# A nanobody at the surface of a putative Usp family protein

The nanobody covers a patch of helices, strands and loops on its target, a putative Usp family protein from Mycobacteriales. The patch is rich in acidic side chains, mixed with arginines, a tyrosine and aliphatic residues. Nothing here is measured in a laboratory: every structure is predicted, and every effect is judged from the computed interface.

Target sequence: MSVILSYVPTVEGRGALAFGFSEAHMRATDLVVIADGNSASADGFEAELQSAREEADAAGVDYRIARNEPGRSHADNLIDASYDSAAELLVLGMRRRSPVGKLLMGSVAQRVLLEAQCPVVGVKPPVAAEV

Starting nanobody: QVQLQESGGGLVQAGGSLRLSCAASGNIGSIYKMGWYRQAPGKEREFVASIYSNGRTDYADSVKGRFTISRDNAKNTVYLQMNSLKPEDTAVYYCAVWVNVPGRPPSLDGYWGQGTQVTVSS

Structure prediction before any mutation:
């Protein structure tokens, strides 16, 4: 069984990382990371994953970064993964709604919530901690 | 270990039709998605069509209305009916499958066939 983690290089995508590792830890599963486009090749991506793993106290969680399928969108790759019976949960990041505007569900989150064949959880970024 | 064998390729005149077949064998568990991709000389491999275990289909815009994907679950076989063929459809066509294997994590890379040549003459 696996937890699927959607990664995009945004505040909401990064905000879901630790939750994804925590869920995989609690469920005793591995974690499959599906990154948007070339996000997995971005500087610091691997370090970001390791930091989230440590934050979640999930050092025992094995993870891998899934290769994007040619000619398929990020949403397509996530939905495809949800058809695998080993996919226990799909984790994706969501924006918090601002008081003066609305940054609602993006097209990826909307498609995944409507079309995925496994449970989906939307994770809002942590409220910024006071330093 | 999954093996894929494509067949049905060949030479056809523009406006003609071909039907490709791809049979999957080996330790396949259950196949949740099957698809067709193509690669013309000097170009990157591109998506053509896919079909899911629940019957959903997706098509590249360039082939919509001309190509039809179907599957026979009992034979673990996917088909591509290609109608109204154009010279730009000339490519090596690859089938690919995505499988659930008990005791394994999701395989998102898929298994790929060796390819079958389709040539459309003007």
């Amino acid at each position: 069984m696996s937890v699927i983690l959607s990664y995009v290089p945004t505040v909401e995508g990064r905000g879901a990382l630790a939750f994804g590792f925590s869920e995989a830890h609690m469920r005793a599963t591995d974690l499959v990371v599906i990154a948007d486009g070339n996000s997995a090749s971005a500087d610091g991506f691997e370090a970001e994953l390791q930091s989230a793993r440590e934050e979640a106290d999930a050092a025992g969680v094995d993870y891998r970064i899934a290769r994007n399928e040619p000619g398929r969108s990020h949403a397509d790759n996530l939905i495809d993964a949800s058809y695998d019976s080993a996919a226990e949960l799909l984790v994706l990041g969501m924006r918090r709604r601002s008081p003066v505007g609305k940054l609602l569900m993006g097209s990826v989150a909307q498609r995944v919530l409507l079309e995925a064949q496994c449970p989906v959880v939307g994770v809002k970024p942590p409220v910024a901690a006071e330093v | 270990q999954v093996q894929l064998q494509e067949s049905g390729g060949g030479l056809v005149q523009a406006g003609g039709s071909l039907r490709l077949s791809c049979a999957a064998s080996g330790n396949i568990g259950s196949i949740y998605k099957m698809g067709w991709y193509r690669q013309a000389p000097g170009k990157e491999r591109e998506f053509v069509a896919s079909i899911y275990s629940n019957g959903r289909t997706d098509y590249a815009d360039s082939v919509k209305g001309r190509f039809t994907i179907s599957r026979d679950n009992a034979k673990n076989t996917v088909y591509l009916q290609m109608n109204s063929l154009k010279p730009e459809d000339t490519a090596v066509y690859y089938c690919a499958v995505w499988v659930n294997v008990p005791g394994r994590p999701p395989s998102l890379d898929g298994y790929w066939g060796q390819g079958t040549q389709v040539t459309v003459s003007s």

In the starting model, CDR1 and CDR2 gather around the target's E69, R72, D80 and Y83. The framework joins them, with Y37 hydrogen-bonding to target E69 and F47 resting against target R72. CDR3 lies along the target's D84–A86 loop and reaches the neighboring strands. Each mutant is made from the running best, initially this design, and compared with it.

## Y52→E and N100→I

The calculation disfavors Y52→E with N100→I. In CDR2, Y52 hydrogen-bonds to target R72 and D80 and lies against D80 and Y83. In CDR3, N100 meets target D84 and hydrogen-bonds to the backbone of S85. The mutant cannot be placed reliably. Glutamate may repel D80, and isoleucine cannot form a side-chain hydrogen bond, so either could be responsible.

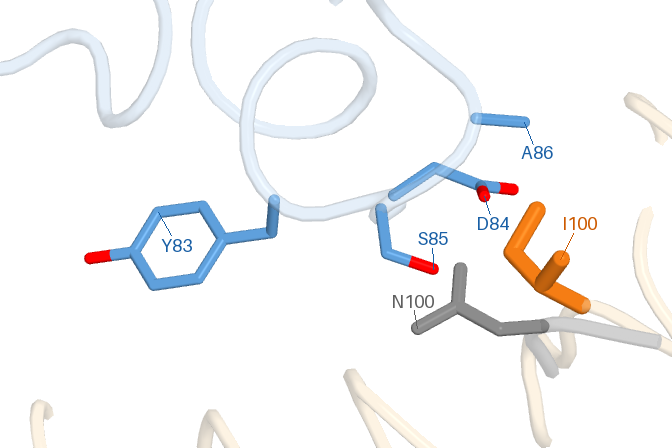
N100→I overlaid on the earlier pose near target D84 and S85, with the old side chain gray, the new one orange and target residues blue. In every panel, a dashed line is a polar contact in that particular model; a bond that most other predictions lack is treated as absent in the text.

## D58→W and N100→H

Combining D58→W with N100→H is expected to hurt. D58 in CDR2 forms a salt bridge with target R72 that tryptophan cannot keep, while histidine may fit the target's S85 loop less well than asparagine. No dependable pose emerges, and the two effects cannot be separated.

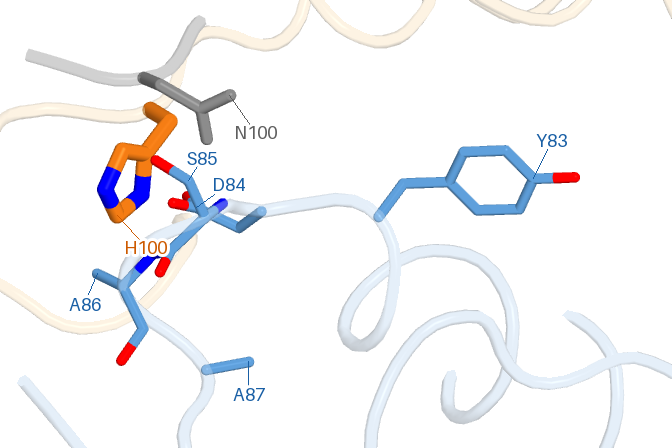
N100→H overlaid on the earlier pose, beside target residues Y83 to A87.

## P105→V

P105→V is a predicted loss. This CDR3 proline only grazes target D30, and the mutant's placement is uncertain, so contacts do not explain the result. Proline's restricted backbone may help shape the loop.

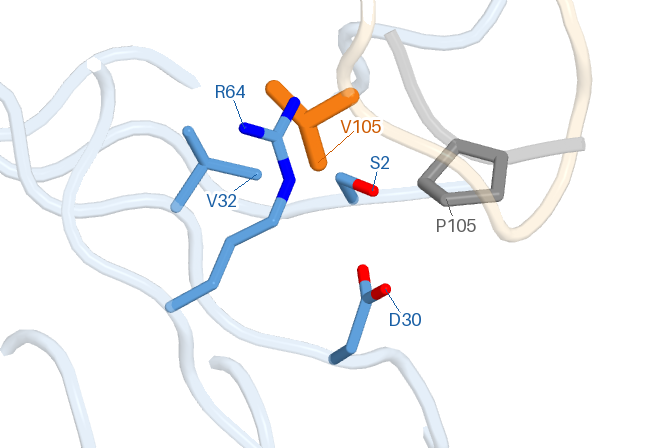
P105→V overlaid on the earlier pose, with target S2, D30, V32 and R64.

## N54→S

N54→S is computed to be unfavorable. N54 in CDR2 both rests on target Y83 and hydrogen-bonds to it. Serine is also polar but may be too short to do both, although there is no trustworthy pose to confirm this.

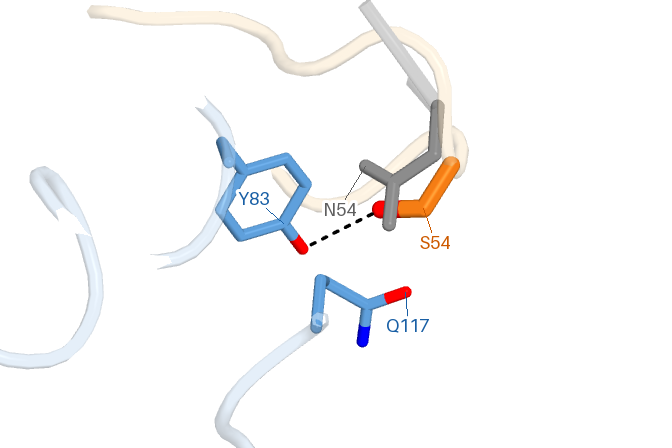
N54→S near target Y83 and Q117.

## S50→Y and P105→D

Together, S50→Y and P105→D are predicted to impair binding. S50 in CDR2 just brushes target R72, as P105 does target D30, and the new contacts are unresolved. Tyrosine might crowd R72, or aspartate might repel D30 and loosen CDR3.

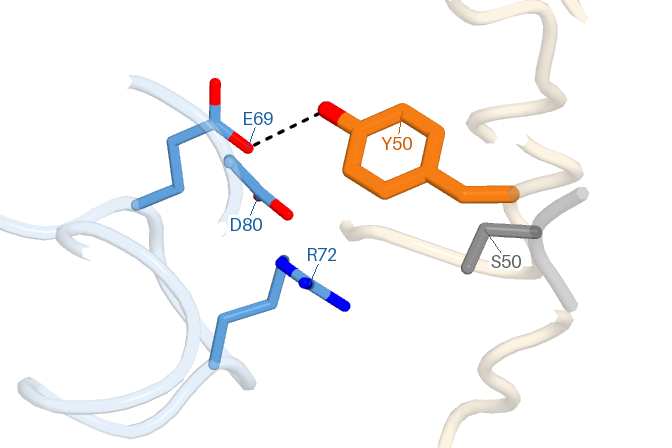
S50→Y with target E69, R72 and D80.

## Y52→G and R56→F

The mutant carrying Y52→G and R56→F is disfavored by the calculation. Glycine removes the side chain that engages target R72, D80 and Y83, while phenylalanine cannot keep the salt bridge from R56, also in CDR2, to target E115. Either loss could explain why the model finds no convincing arrangement.

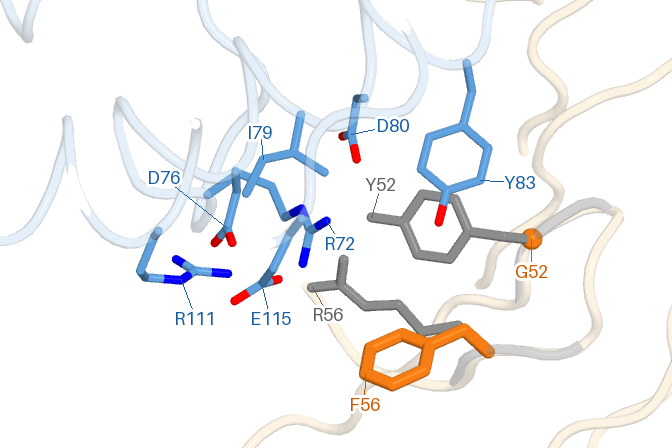
Y52→G and R56→F overlaid on the earlier pose, among target R72, D80, Y83, R111 and E115.

## S53→R

S53→R is expected to hurt. S53 in CDR2 has no consistent partner on the target, and the mutant has no reliable pose, so contacts offer no explanation. A long, charged side chain might disturb its neighbors Y52 and N54.

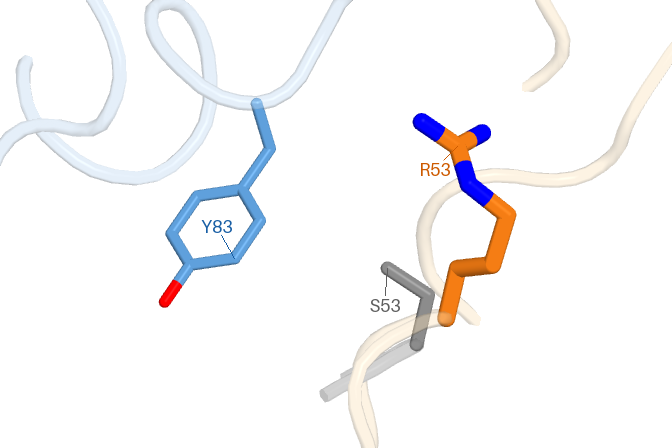
S53→R near target Y83.

## N100→Y and S107→A

A predicted loss follows from N100→Y with S107→A. The ring replaces the compact amide beside target D84 and S85, and alanine removes a hydroxyl from a CDR3 residue that skims target R64 and D84. The resulting geometry is uncertain. Asparagine may suit position 100 particularly well, but each replacement has come with a second mutation.

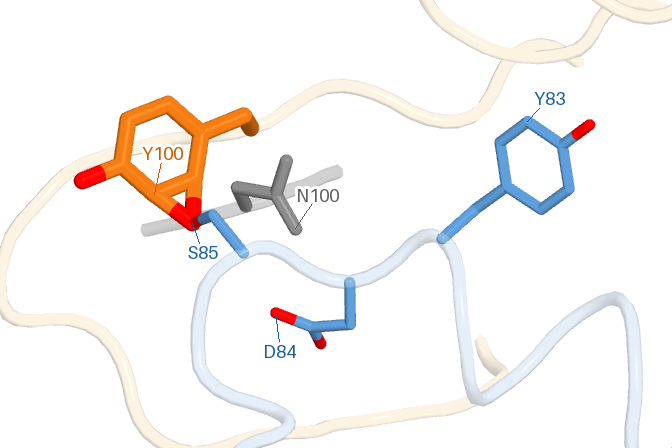
N100→Y beside target Y83, D84 and S85.

## R56→K and R104→A

The calculation favors R56→K with R104→A, and this mutant replaces the starting design as the running best. Like arginine, K56 forms a salt bridge with target E115 while lying near the positive target R111. In CDR3, R104 has only a glancing contact with target A86, and A104 has no steady one. Such similar contacts leave the gain unexplained, and it could come from either mutation.

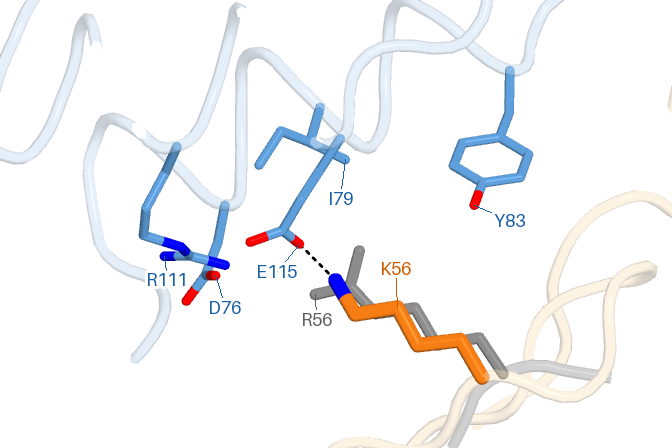
R56→K with target D76, I79, Y83, R111 and E115.

## P106→W and D109→Q

Pairing P106→W with D109→Q gives a large predicted loss. In CDR3, P106 sits against target S2, D84 and A86, while D109 hardly reaches target R67. The mutant cannot be positioned with confidence. Tryptophan may be too bulky here, though removing the charge at 109 could also matter.

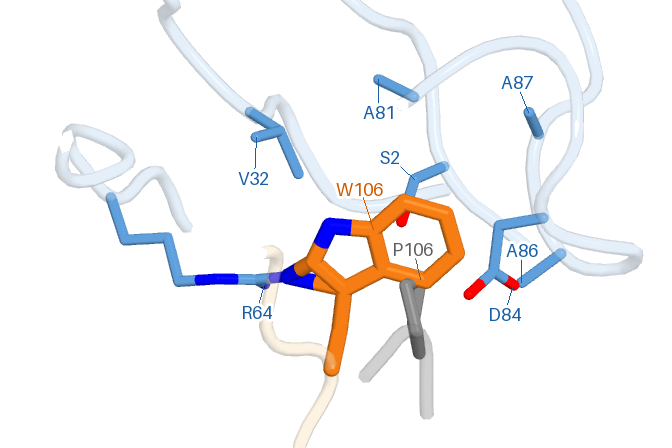
P106→W among target S2, V32, R64, D84 and A86.

## P106→L

P106→L is predicted to improve binding greatly and joins the running best. Leucine keeps proline's contacts with target S2, D84 and A86 and extends to I4 and V32 on the target's strands. The backbones of L106 and S107 also gain hydrogen bonds to target R64, the first restoring one seen in the starting design. The branched side chain probably fills a hydrophobic spot beyond proline's reach, and a freer backbone may help the loop settle.

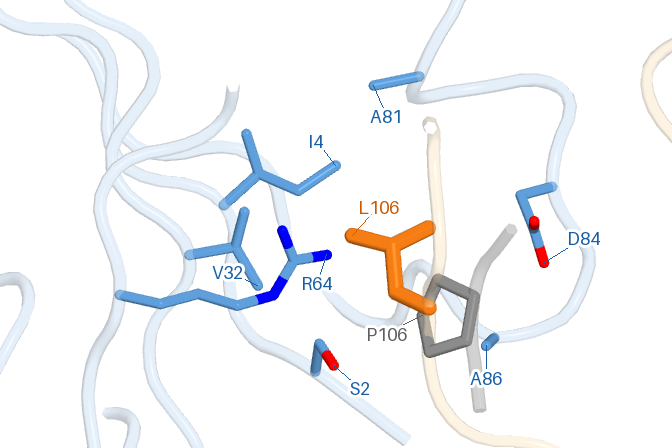
P106→L among target S2, I4, V32, R64, D84 and A86.

## D58→E and A104→I

D58→E with A104→I is computed to be strongly unfavorable. E58 keeps the salt bridge to target R72 and adds one to R111, but now lies near the target's acidic E115 as well as D76. I104, like alanine in the running best, only grazes target A86. Elsewhere, L108 gains contact with target I34, while Y52 loses its packing against target D80 and S107 its hydrogen bond to target R64. Repulsion and these losses may outweigh the new contacts, though neither mutation is tested alone.

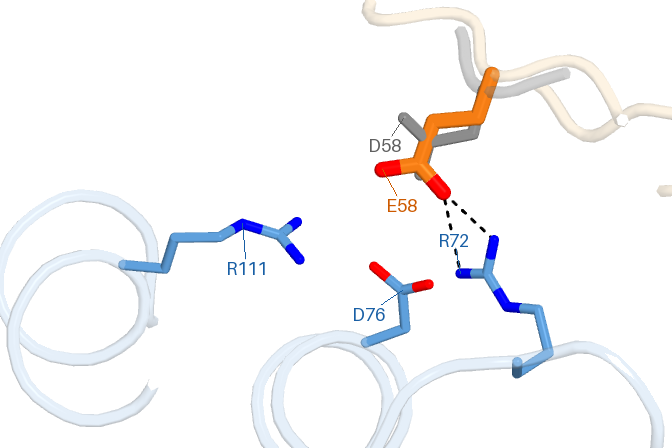
D58→E with target R72, D76 and R111.

## K33→Y

K33→Y is expected to hurt considerably. K33 in CDR1 forms salt bridges with both E69 and D80 of the target, despite the nearby positive R72. The mutant yields no credible pose, plausibly because a neutral ring cannot balance the two carboxylates.

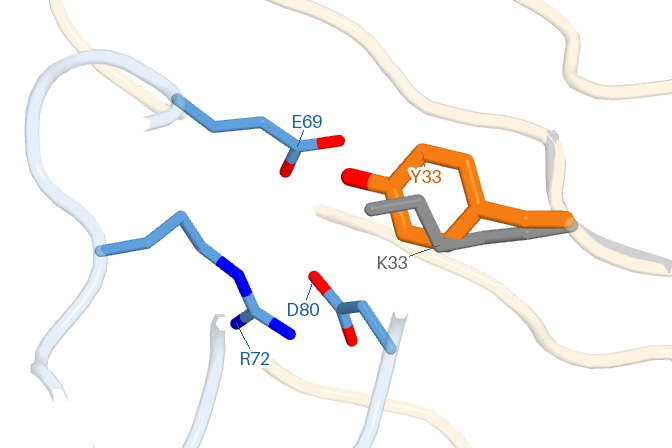
K33→Y overlaid on the earlier pose, with target E69, R72 and D80.

## Y32→M and L108→F

The calculation strongly disfavors Y32→M with L108→F. Y32 in CDR1 lies against target Y83 and D84 and hydrogen-bonds to D84, while L108 in CDR3 rests on target A81. The new contacts cannot be established. Methionine lacks the ring and hydroxyl, and phenylalanine may crowd A81, so either could contribute.

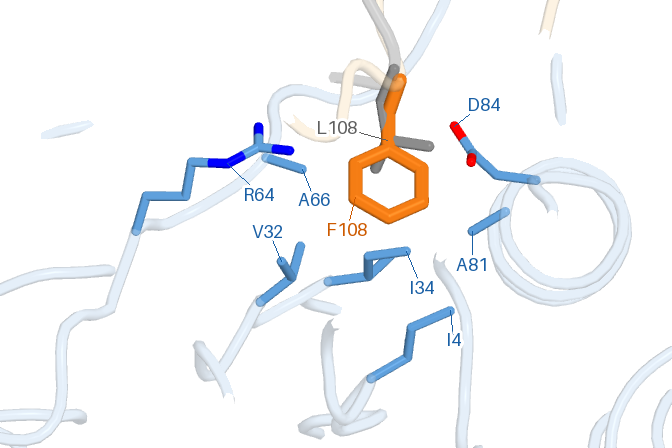
L108→F among target I4, V32, I34, A66 and A81.

## K33→R

K33→R is a predicted gain and is carried forward. Arginine retains lysine's salt bridges to target E69 and D80, its packing against D80 and its proximity to R72. Elsewhere, the nanobody's K56 no longer sits close to target R111. The broader guanidinium group may span the two acids better, and reduced repulsion at K56 may also help.

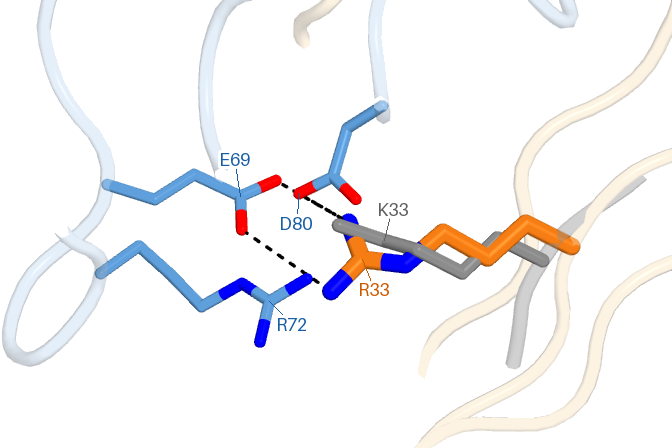
K33→R with target E69, R72 and D80.

## The design with K33→R, R56→K, R104→A and P106→L

The overall best design carries these four mutations. It is a large predicted gain over the start, although its modelled interface is only moderately confident.

Final nanobody: QVQLQESGGGLVQAGGSLRLSCAASGNIGSIYRMGWYRQAPGKEREFVASIYSNGKTDYADSVKGRFTISRDNAKNTVYLQMNSLKPEDTAVYYCAVWVNVPGAPLSLDGYWGQGTQVTVSS

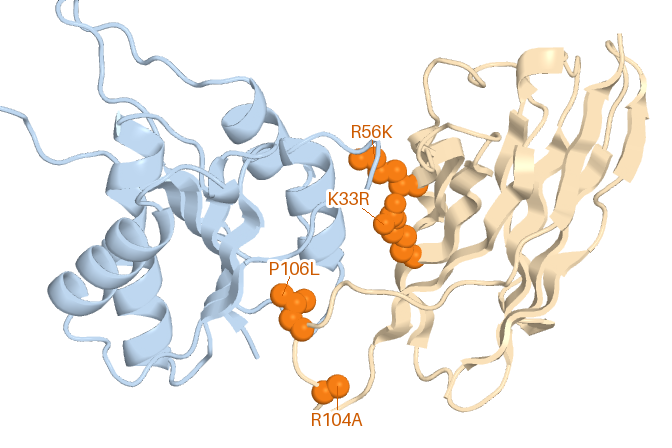
The whole final complex, with the target pale blue, the nanobody pale orange and the side chains changed from the start as orange spheres.

The predictions favor a positive side chain at nanobody position 33, facing target E69 and D80, with arginine preferred to lysine. At 106 they favor leucine, whose aliphatic branch reaches target I4 and V32 while the loop backbone bonds to R64. Lysine at 56 maintains the pairing with target E115, though its benefit is seen only together with alanine at 104.

They also favor keeping the nanobody's tyrosines at 32 and 52 and asparagine at 54 around target Y83, the short acid at 58 opposite target R72, the amide at 100 beside target S85, and leucine at 108 on target A81. Apart from N54, the evidence for these comes from double mutants.

The single changes they argue against are tyrosine at 33, arginine at 53, serine at 54 and valine in place of P105. More tentatively, they discourage aromatic bulk at 106 or 108 and a longer acid at 58, even one that adds a salt bridge.